# Tuning a minibinder against an oxidoreductase domain

Our target is an oxidoreductase FAD/NAD(P)-binding domain-containing protein from Bilateria, and the sequence may represent just one of its domains. The binder has 73 residues and meets it with two helices.

Target sequence: MSQYLMNIPRDQYIDVRGPSGNLHYKGLGVFDIKPDESSPAQKYTAKFVNMICGGSGITPMFQLLSYILSNDKDMTRLSLVFANNSEGDILLRDELDAYTTKFPNQLRVWYVVKEPPANWTYSSGYVTESVLSEHLYPPGNDTLVLLCGPAPMVEFACYPNLAKLNYARNRIFAY

Starting binder: SPLAEARAITKKFYGIFGVLYALHEKYVKSGDKKSLKKVMKALDEVEKKFEPHMKEVAKIKKAEKAKKGGKNN

In silico complex, binder last:
Amino acid sequence: MSQYLMNIPRDQYIDVRGPSGNLHYKGLGVFDIKPDESSPAQKYTAKFVNMICGGSGITPMFQLLSYILSNDKDMTRLSLVFANNSEGDILLRDELDAYTTKFPNQLRVWYVVKEPPANWTYSSGYVTESVLSEHLYPPGNDTLVLLCGPAPMVEFACYPNLAKLNYARNRIFAY
Amino acid sequence: SPLAEARAITKKFYGIFGVLYALHEKYVKSGDKKSLKKVMKALDEVEKKFEPHMKEVAKIKKAEKAKKGGKNN
């Protein structure tokens, strides 16, 4: 899986959203995003990209962060909050941990699990305001937030807490 | 219609999630571990009922799209 994702050609745009309402990463912090199916794509630039995902929602996030990290001219900074039921459910854990070791100033990853193992050093339970405030890059005109996961998490853990933390709604995009 | 009825049920689930997520934030902030444990159990139980409901909604949407496909051509 990880080797396949790492082989994406540099000259291709990554479609990190579903079949309709695409988000296309153009490199160097530049995105083309349709706000909805009926709207034309608009250009967004970011120095900081916050990603919040759960379960299989890691797939588009991993594709994006791998593409960014594979280009040494791309200085976009990344934070990932990754929610799962248990440690054993964390897809791509070894690959993510290796990336944080290799790129400690560019990628941060924080895990949240409902059923933590003994000696768990990350967060337990659900995604909360405090988890987001501690682990996301702060809001601003150079910050984007990308969401991909179970609808209840997106609707009730992500949007309300991001609003409380002053992230602009027009710079938050869900898959 | 079947889709309208399914969406009404989805709205009821979202009402429950809204209350439970708000209580979860409250008890995390206050440090009330006993209440937090109860809310987390309730969230887990609701999630387990919600997942099959959303699969049923997807089936209903697919069936309605197949019926209307000829109109949009």

The site on the target combines loop residues (Lys114 and Gly125 through Thr128) with helical ones (Glu129, Ala151 through Met153, Glu155 through Ala157, and Asn161). Every structure and outcome here comes from computation, and none from a laboratory measurement. Each step makes one replacement in the best design so far and is judged against it.

## 1. Lysine in place of Glu25

Does lysine in place of the binder's Glu25 impair binding?

Result: Yes, predicted binding is severely impaired.

Glu25, on helix 1, rests against the target's Thr128 and hydrogen-bonds to Asn161 and the backbone of Glu129, despite lying near Glu129's negative charge. Lysine cannot accept hydrogen bonds, which may be the trouble, but the variant has no reliable pose to inspect. We keep Glu25.

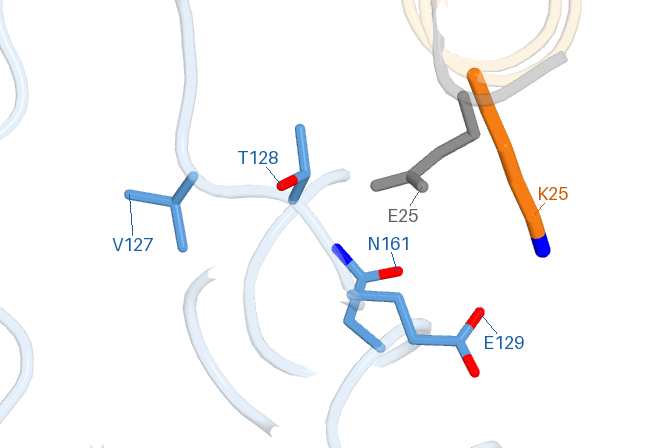
Lysine (orange) in place of the binder's Glu25 (gray), with the target's Thr128, Glu129 and Asn161 in blue. The close-ups each come from a single predicted structure, whose polar contacts are dashed; the description keeps to bonds found in a majority of the models.

## 2. Phenylalanine in place of Met40

Does phenylalanine in place of the binder's Met40 leave it binding better or worse?

Result: Far worse, by prediction.

Met40, on helix 2, lies against the target's loop at Gly125 and Tyr126. With phenylalanine, the binder cannot be placed confidently. A rigid ring may not fit where a flexible chain does, and methionine stays.

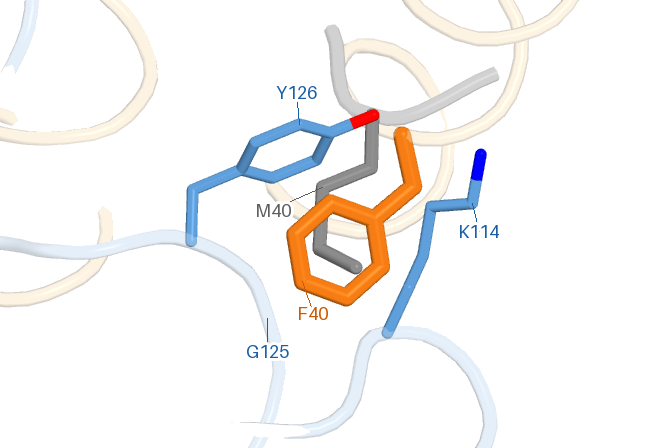
Phenylalanine in place of Met40, with the target's Lys114, Gly125 and Tyr126.

## 3. Asparagine in place of Tyr14

With asparagine in place of Tyr14, does the binder gain or lose affinity?

Result: It loses much of its predicted affinity.

Tyr14, on helix 1, leans on the target's Phe156. Short, polar asparagine is probably a poor cover for that nonpolar ring, and no dependable pose emerges. We set it aside.

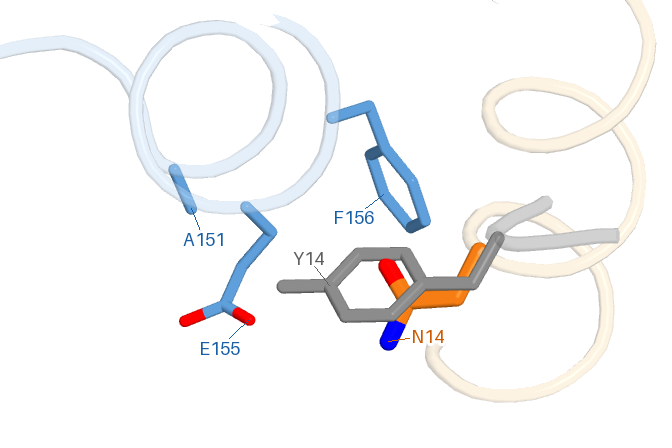
Asparagine in place of Tyr14, with the target's Ala151, Glu155 and Phe156.

## 4. Glutamate in place of Gly18

Does glutamate in place of the binder's Gly18 reduce affinity?

Result: No, computed affinity seems steady.

Gly18, on helix 1, only grazes the target's Phe156, whereas glutamate settles against it. The added contact brings no clear benefit, so glycine remains.

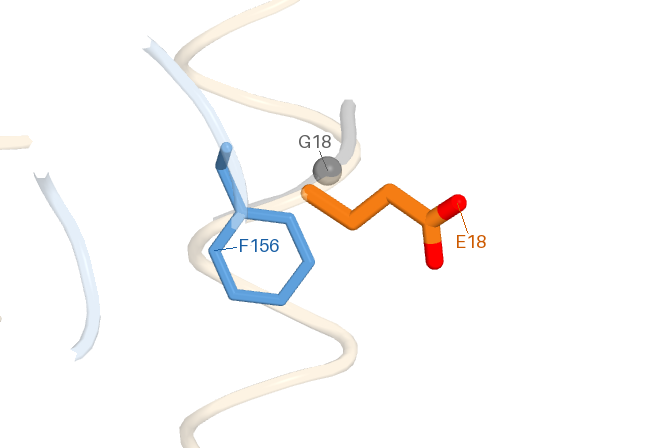
Glutamate in place of Gly18, beside the target's Phe156.

## 5. Lysine in place of Gly18

With lysine in place of Gly18, is the binder stronger or weaker?

Result: Stronger, in the prediction.

Lysine also fills the space beside the target's Phe156. Since glutamate does so without a gain, lysine's longer chain or positive charge may make the difference; an aromatic face can attract a cation. Lys18 joins the best design so far.

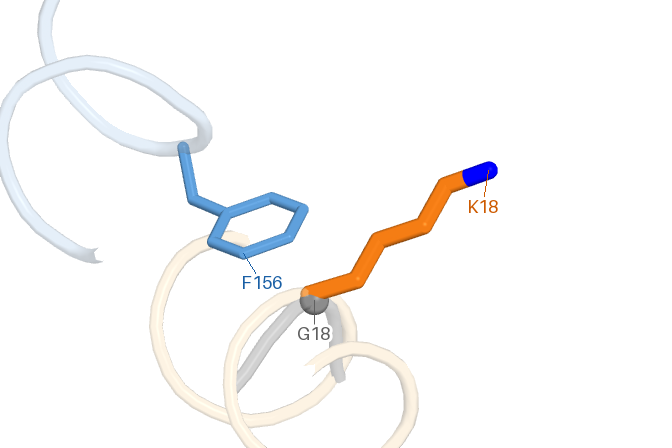
Lysine in place of Gly18 beside the target's Phe156, with the old binder laid onto the new pose.

## 6. Methionine in place of Lys18

Does methionine in place of the binder's Lys18 impair binding?

Result: Yes, modelled binding is impaired.

Both side chains lie against the target's Phe156, so the contacts do not explain the drop. Methionine is long but uncharged, which suggests that lysine's charge contributes. We keep Lys18.

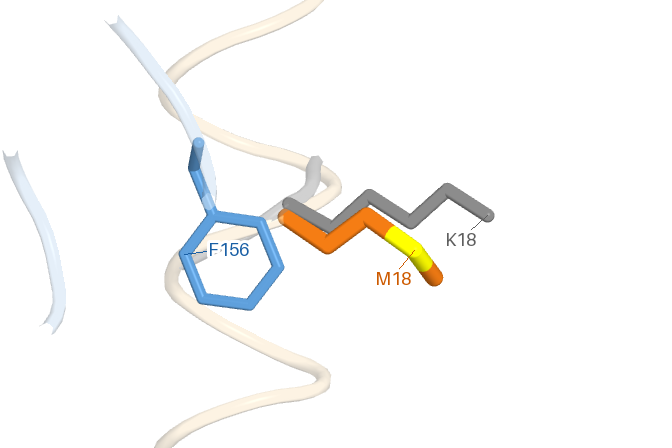
Methionine in place of Lys18, beside the target's Phe156.

## 7. Leucine in place of Met40

With leucine in place of Met40, does the binder hold the target better or worse than the best design so far?

Result: It is expected to bind much worse.

Met40, which now touches only the target's Tyr126, gives way to a residue with no lasting target contact, and the binder sits differently. Leucine is hydrophobic too, so its shorter, branched shape may be responsible. Met40 stays.

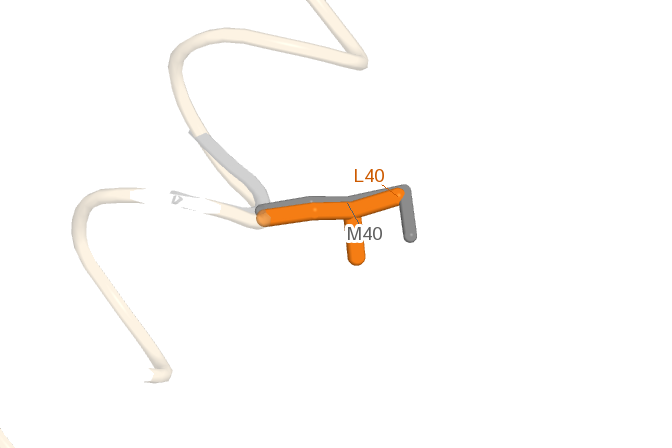
Leucine in place of Met40, with the old binder laid onto the new pose and no target residue near enough to draw.

## 8. Methionine in place of Tyr14

With methionine in place of Tyr14, is affinity gained or lost?

Result: The binder gains predicted affinity.

Tyrosine touches only the target's Phe156; methionine keeps that contact and also reaches Ala151, Pro152 and Glu155. A flexible, nonpolar chain seems to follow this helical surface better than a flat ring or a short amide. We carry Met14 forward alongside Lys18.

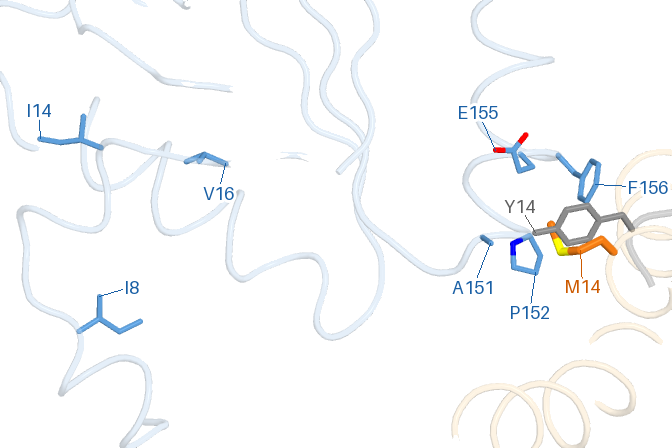
Methionine in place of Tyr14, with target residues including Ala151, Pro152, Glu155 and Phe156.

## 9. Leucine in place of Phe17

Does leucine in place of the binder's Phe17 reduce affinity?

Result: Yes, predicted affinity seems to fall sharply.

Leucine touches the target's Pro152 and Phe156 just as Phe17 does from helix 1, but may cover them less fully than an aromatic ring. Elsewhere, the binder's Asp44 loses its salt bridge to the target's Lys114. Phe17 is retained.

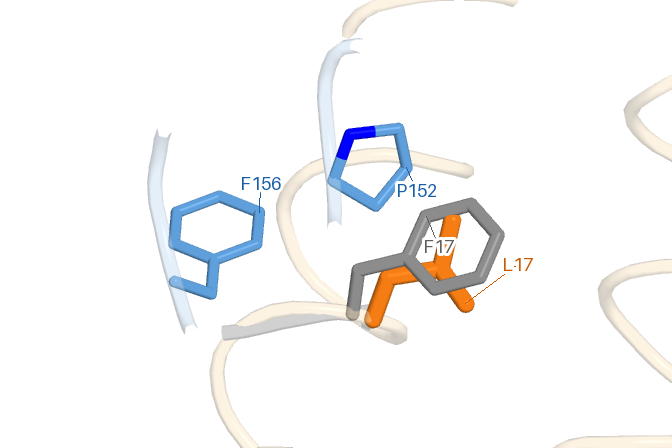
Leucine in place of Phe17, with the target's Pro152 and Phe156.

## 10. Glycine in place of Asp44

Is the binder stronger or weaker with glycine in place of Asp44?

Result: Neither; the prediction puts it about on par.

Position 44, on helix 2, gives up its salt bridge to the target's Lys114 and merely brushes Tyr126. The bridge appears dispensable, perhaps because the binder's Glu47 also pairs with Lys114, so its loss alone is unlikely to explain step 9. With nothing gained, Asp44 stays.

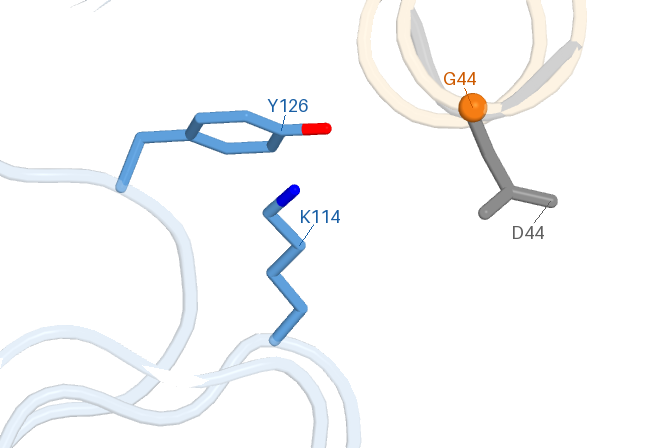
Glycine in place of Asp44, with the target's Lys114 and Tyr126.

## 11. Glutamate in place of Ser30

Does glutamate in place of the binder's Ser30 impair binding?

Result: No; computed binding is left essentially intact.

Neither residue at this helix 1 position keeps in contact with the target, which probably explains why the added charge matters little. We keep serine.

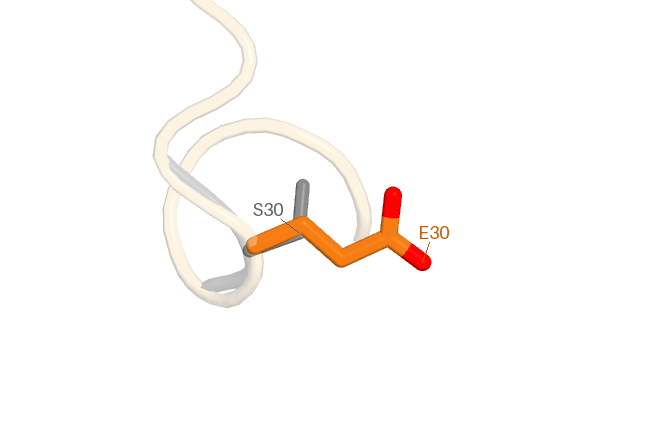
Glutamate in place of Ser30, with the old binder laid onto the new pose and no target residue within drawing range.

## 12. Glutamine in place of Met14

Does glutamine in place of the binder's Met14 leave it binding better or worse?

Result: Far worse, as modelled.

Met14 nestles among the target's Ala151, Pro152, Glu155 and Phe156, while the glutamine variant finds no trustworthy pose. The two side chains are similar in length, so polarity is the likely problem, as with asparagine in step 3. Met14 remains.

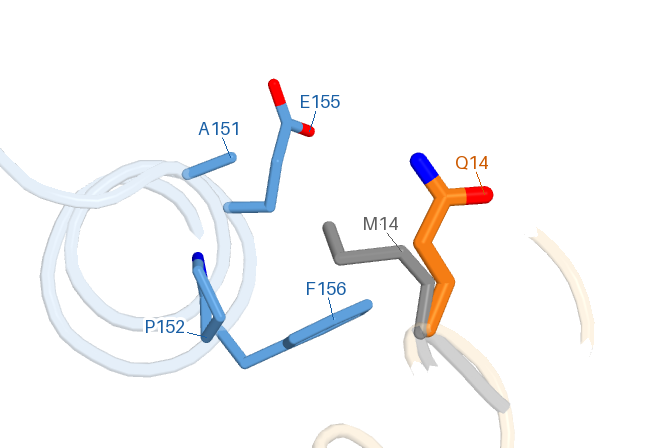
Glutamine in place of Met14, laid onto the earlier pose, with the target's Ala151, Pro152, Glu155 and Phe156.

## 13. Alanine in place of Met40

Does the variant with alanine in place of Met40 gain or lose affinity?

Result: It loses predicted affinity.

Alanine scarcely reaches the target's Tyr126, against which methionine rests. Yet it costs less than phenylalanine or leucine, suggesting that a gap here is tolerated better than an ill-fitting shape. We keep methionine.

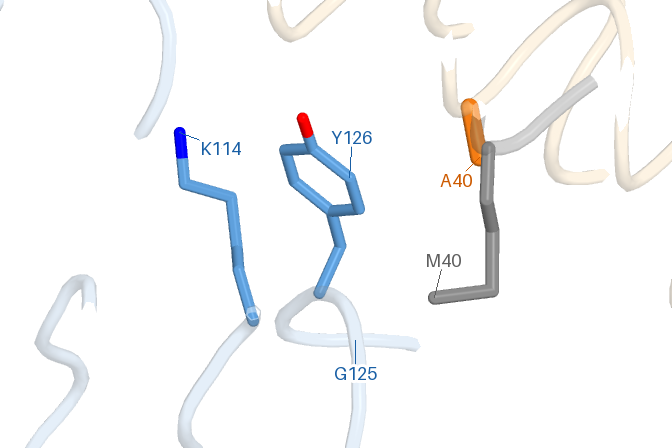
Alanine in place of Met40, with the target's Lys114, Gly125 and Tyr126.

## 14. Glutamine in place of Glu25

Does glutamine in place of the binder's Glu25 reduce affinity?

Result: No, modelled affinity seems to hold steady.

Glutamine trades the contacts with the target's Thr128, Glu129 and Asn161 for a hydrogen bond to Lys164, and removes the like-charge pairing with Glu129. Negative charge thus looks optional. Lysine in step 1 may have suffered from being unable to accept a hydrogen bond, or from repelling Lys164. Glu25 stays.

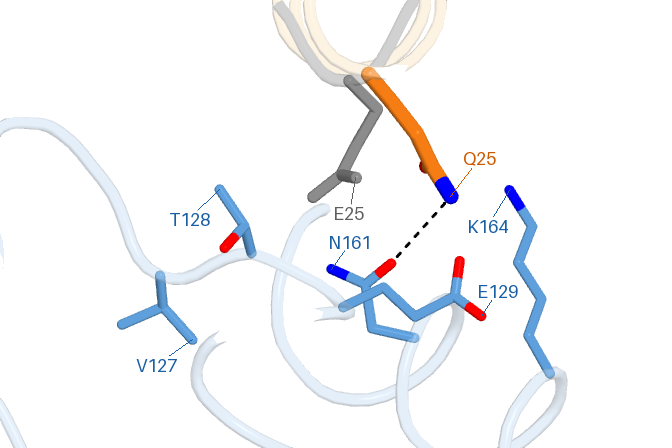
Glutamine in place of Glu25, with the target's Thr128, Glu129, Asn161 and Lys164.

## 15. Tryptophan in place of Phe17

With tryptophan in place of Phe17, is the binder stronger or weaker?

Result: Much weaker, by prediction.

Phe17 sits against the target's Pro152 and Phe156, but with tryptophan the binder's placement becomes uncertain. Taken with leucine, this suggests a space closely matched to phenylalanine, which we keep.

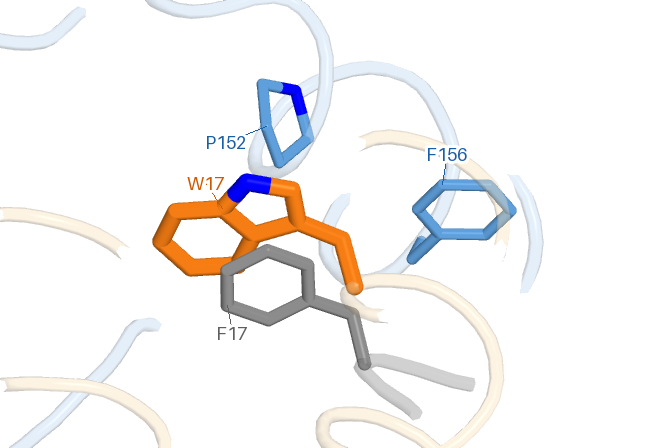
Tryptophan in place of Phe17, with the target's Pro152 and Phe156.

## 16. Tryptophan in place of Tyr21

Does tryptophan in place of the binder's Tyr21 impair binding?

Result: Yes, predicted binding is badly impaired.

Tyr21, on helix 1, spans the target's Tyr126, Pro152, Phe156 and Ala157; tryptophan keeps all but Pro152. The binder's Glu25 also leaves Thr128 and Glu129 and forms a salt bridge with the target's Lys164. The larger ring may be pushing the interface out of alignment, and Tyr21 stays.

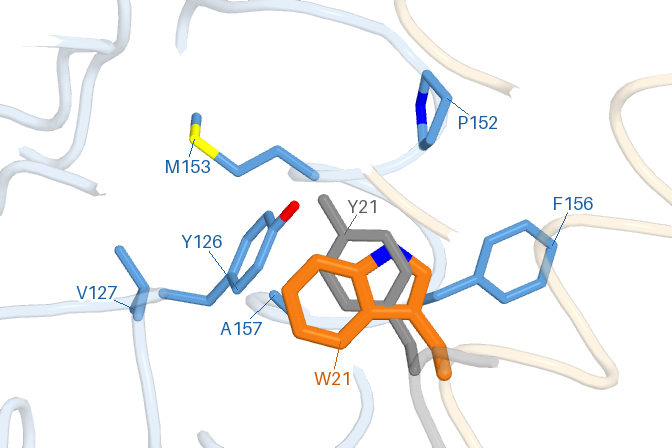
Tryptophan in place of Tyr21, with target residues including Tyr126, Pro152, Phe156 and Ala157.

## What does this target want from a binder?

The best design overall comes from step 8, with lysine in place of Gly18 and methionine in place of Tyr14. It is predicted to bind far better than the start, with a confidently modelled interface.

Final binder: SPLAEARAITKKFMGIFKVLYALHEKYVKSGDKKSLKKVMKALDEVEKKFEPHMKEVAKIKKAEKAKKGGKNN

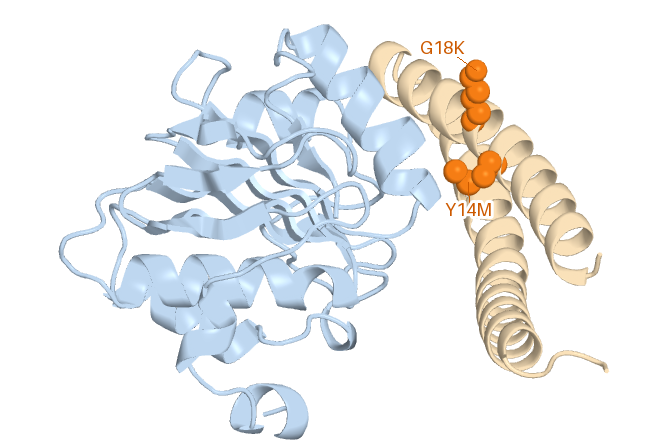
The final complex, with the target pale blue, the binder pale orange and the changed side chains as orange spheres.

Around the target's Pro152 and Phe156, the predictions favor closely fitted side chains on binder helix 1: flexible, nonpolar methionine at 14, phenylalanine at 17, long, positive lysine at 18 and tyrosine at 21. At 25, they accept glutamate or glutamine, both able to receive a hydrogen bond.

Against the target's Tyr126, they favor unbranched methionine at binder position 40. The binder's His24, Leu43 and Glu47 also meet Tyr126, and its Phe50 meets Pro152, but these are untested. Positions 30 and 44 each tolerate the replacement tried.

The predictions disfavor polar amides at 14, leucine at 17, tryptophan at 17 or 21, lysine at 25, and phenylalanine, leucine or alanine at 40. Across the nonpolar core of this site, they favor a matching shape over added bulk.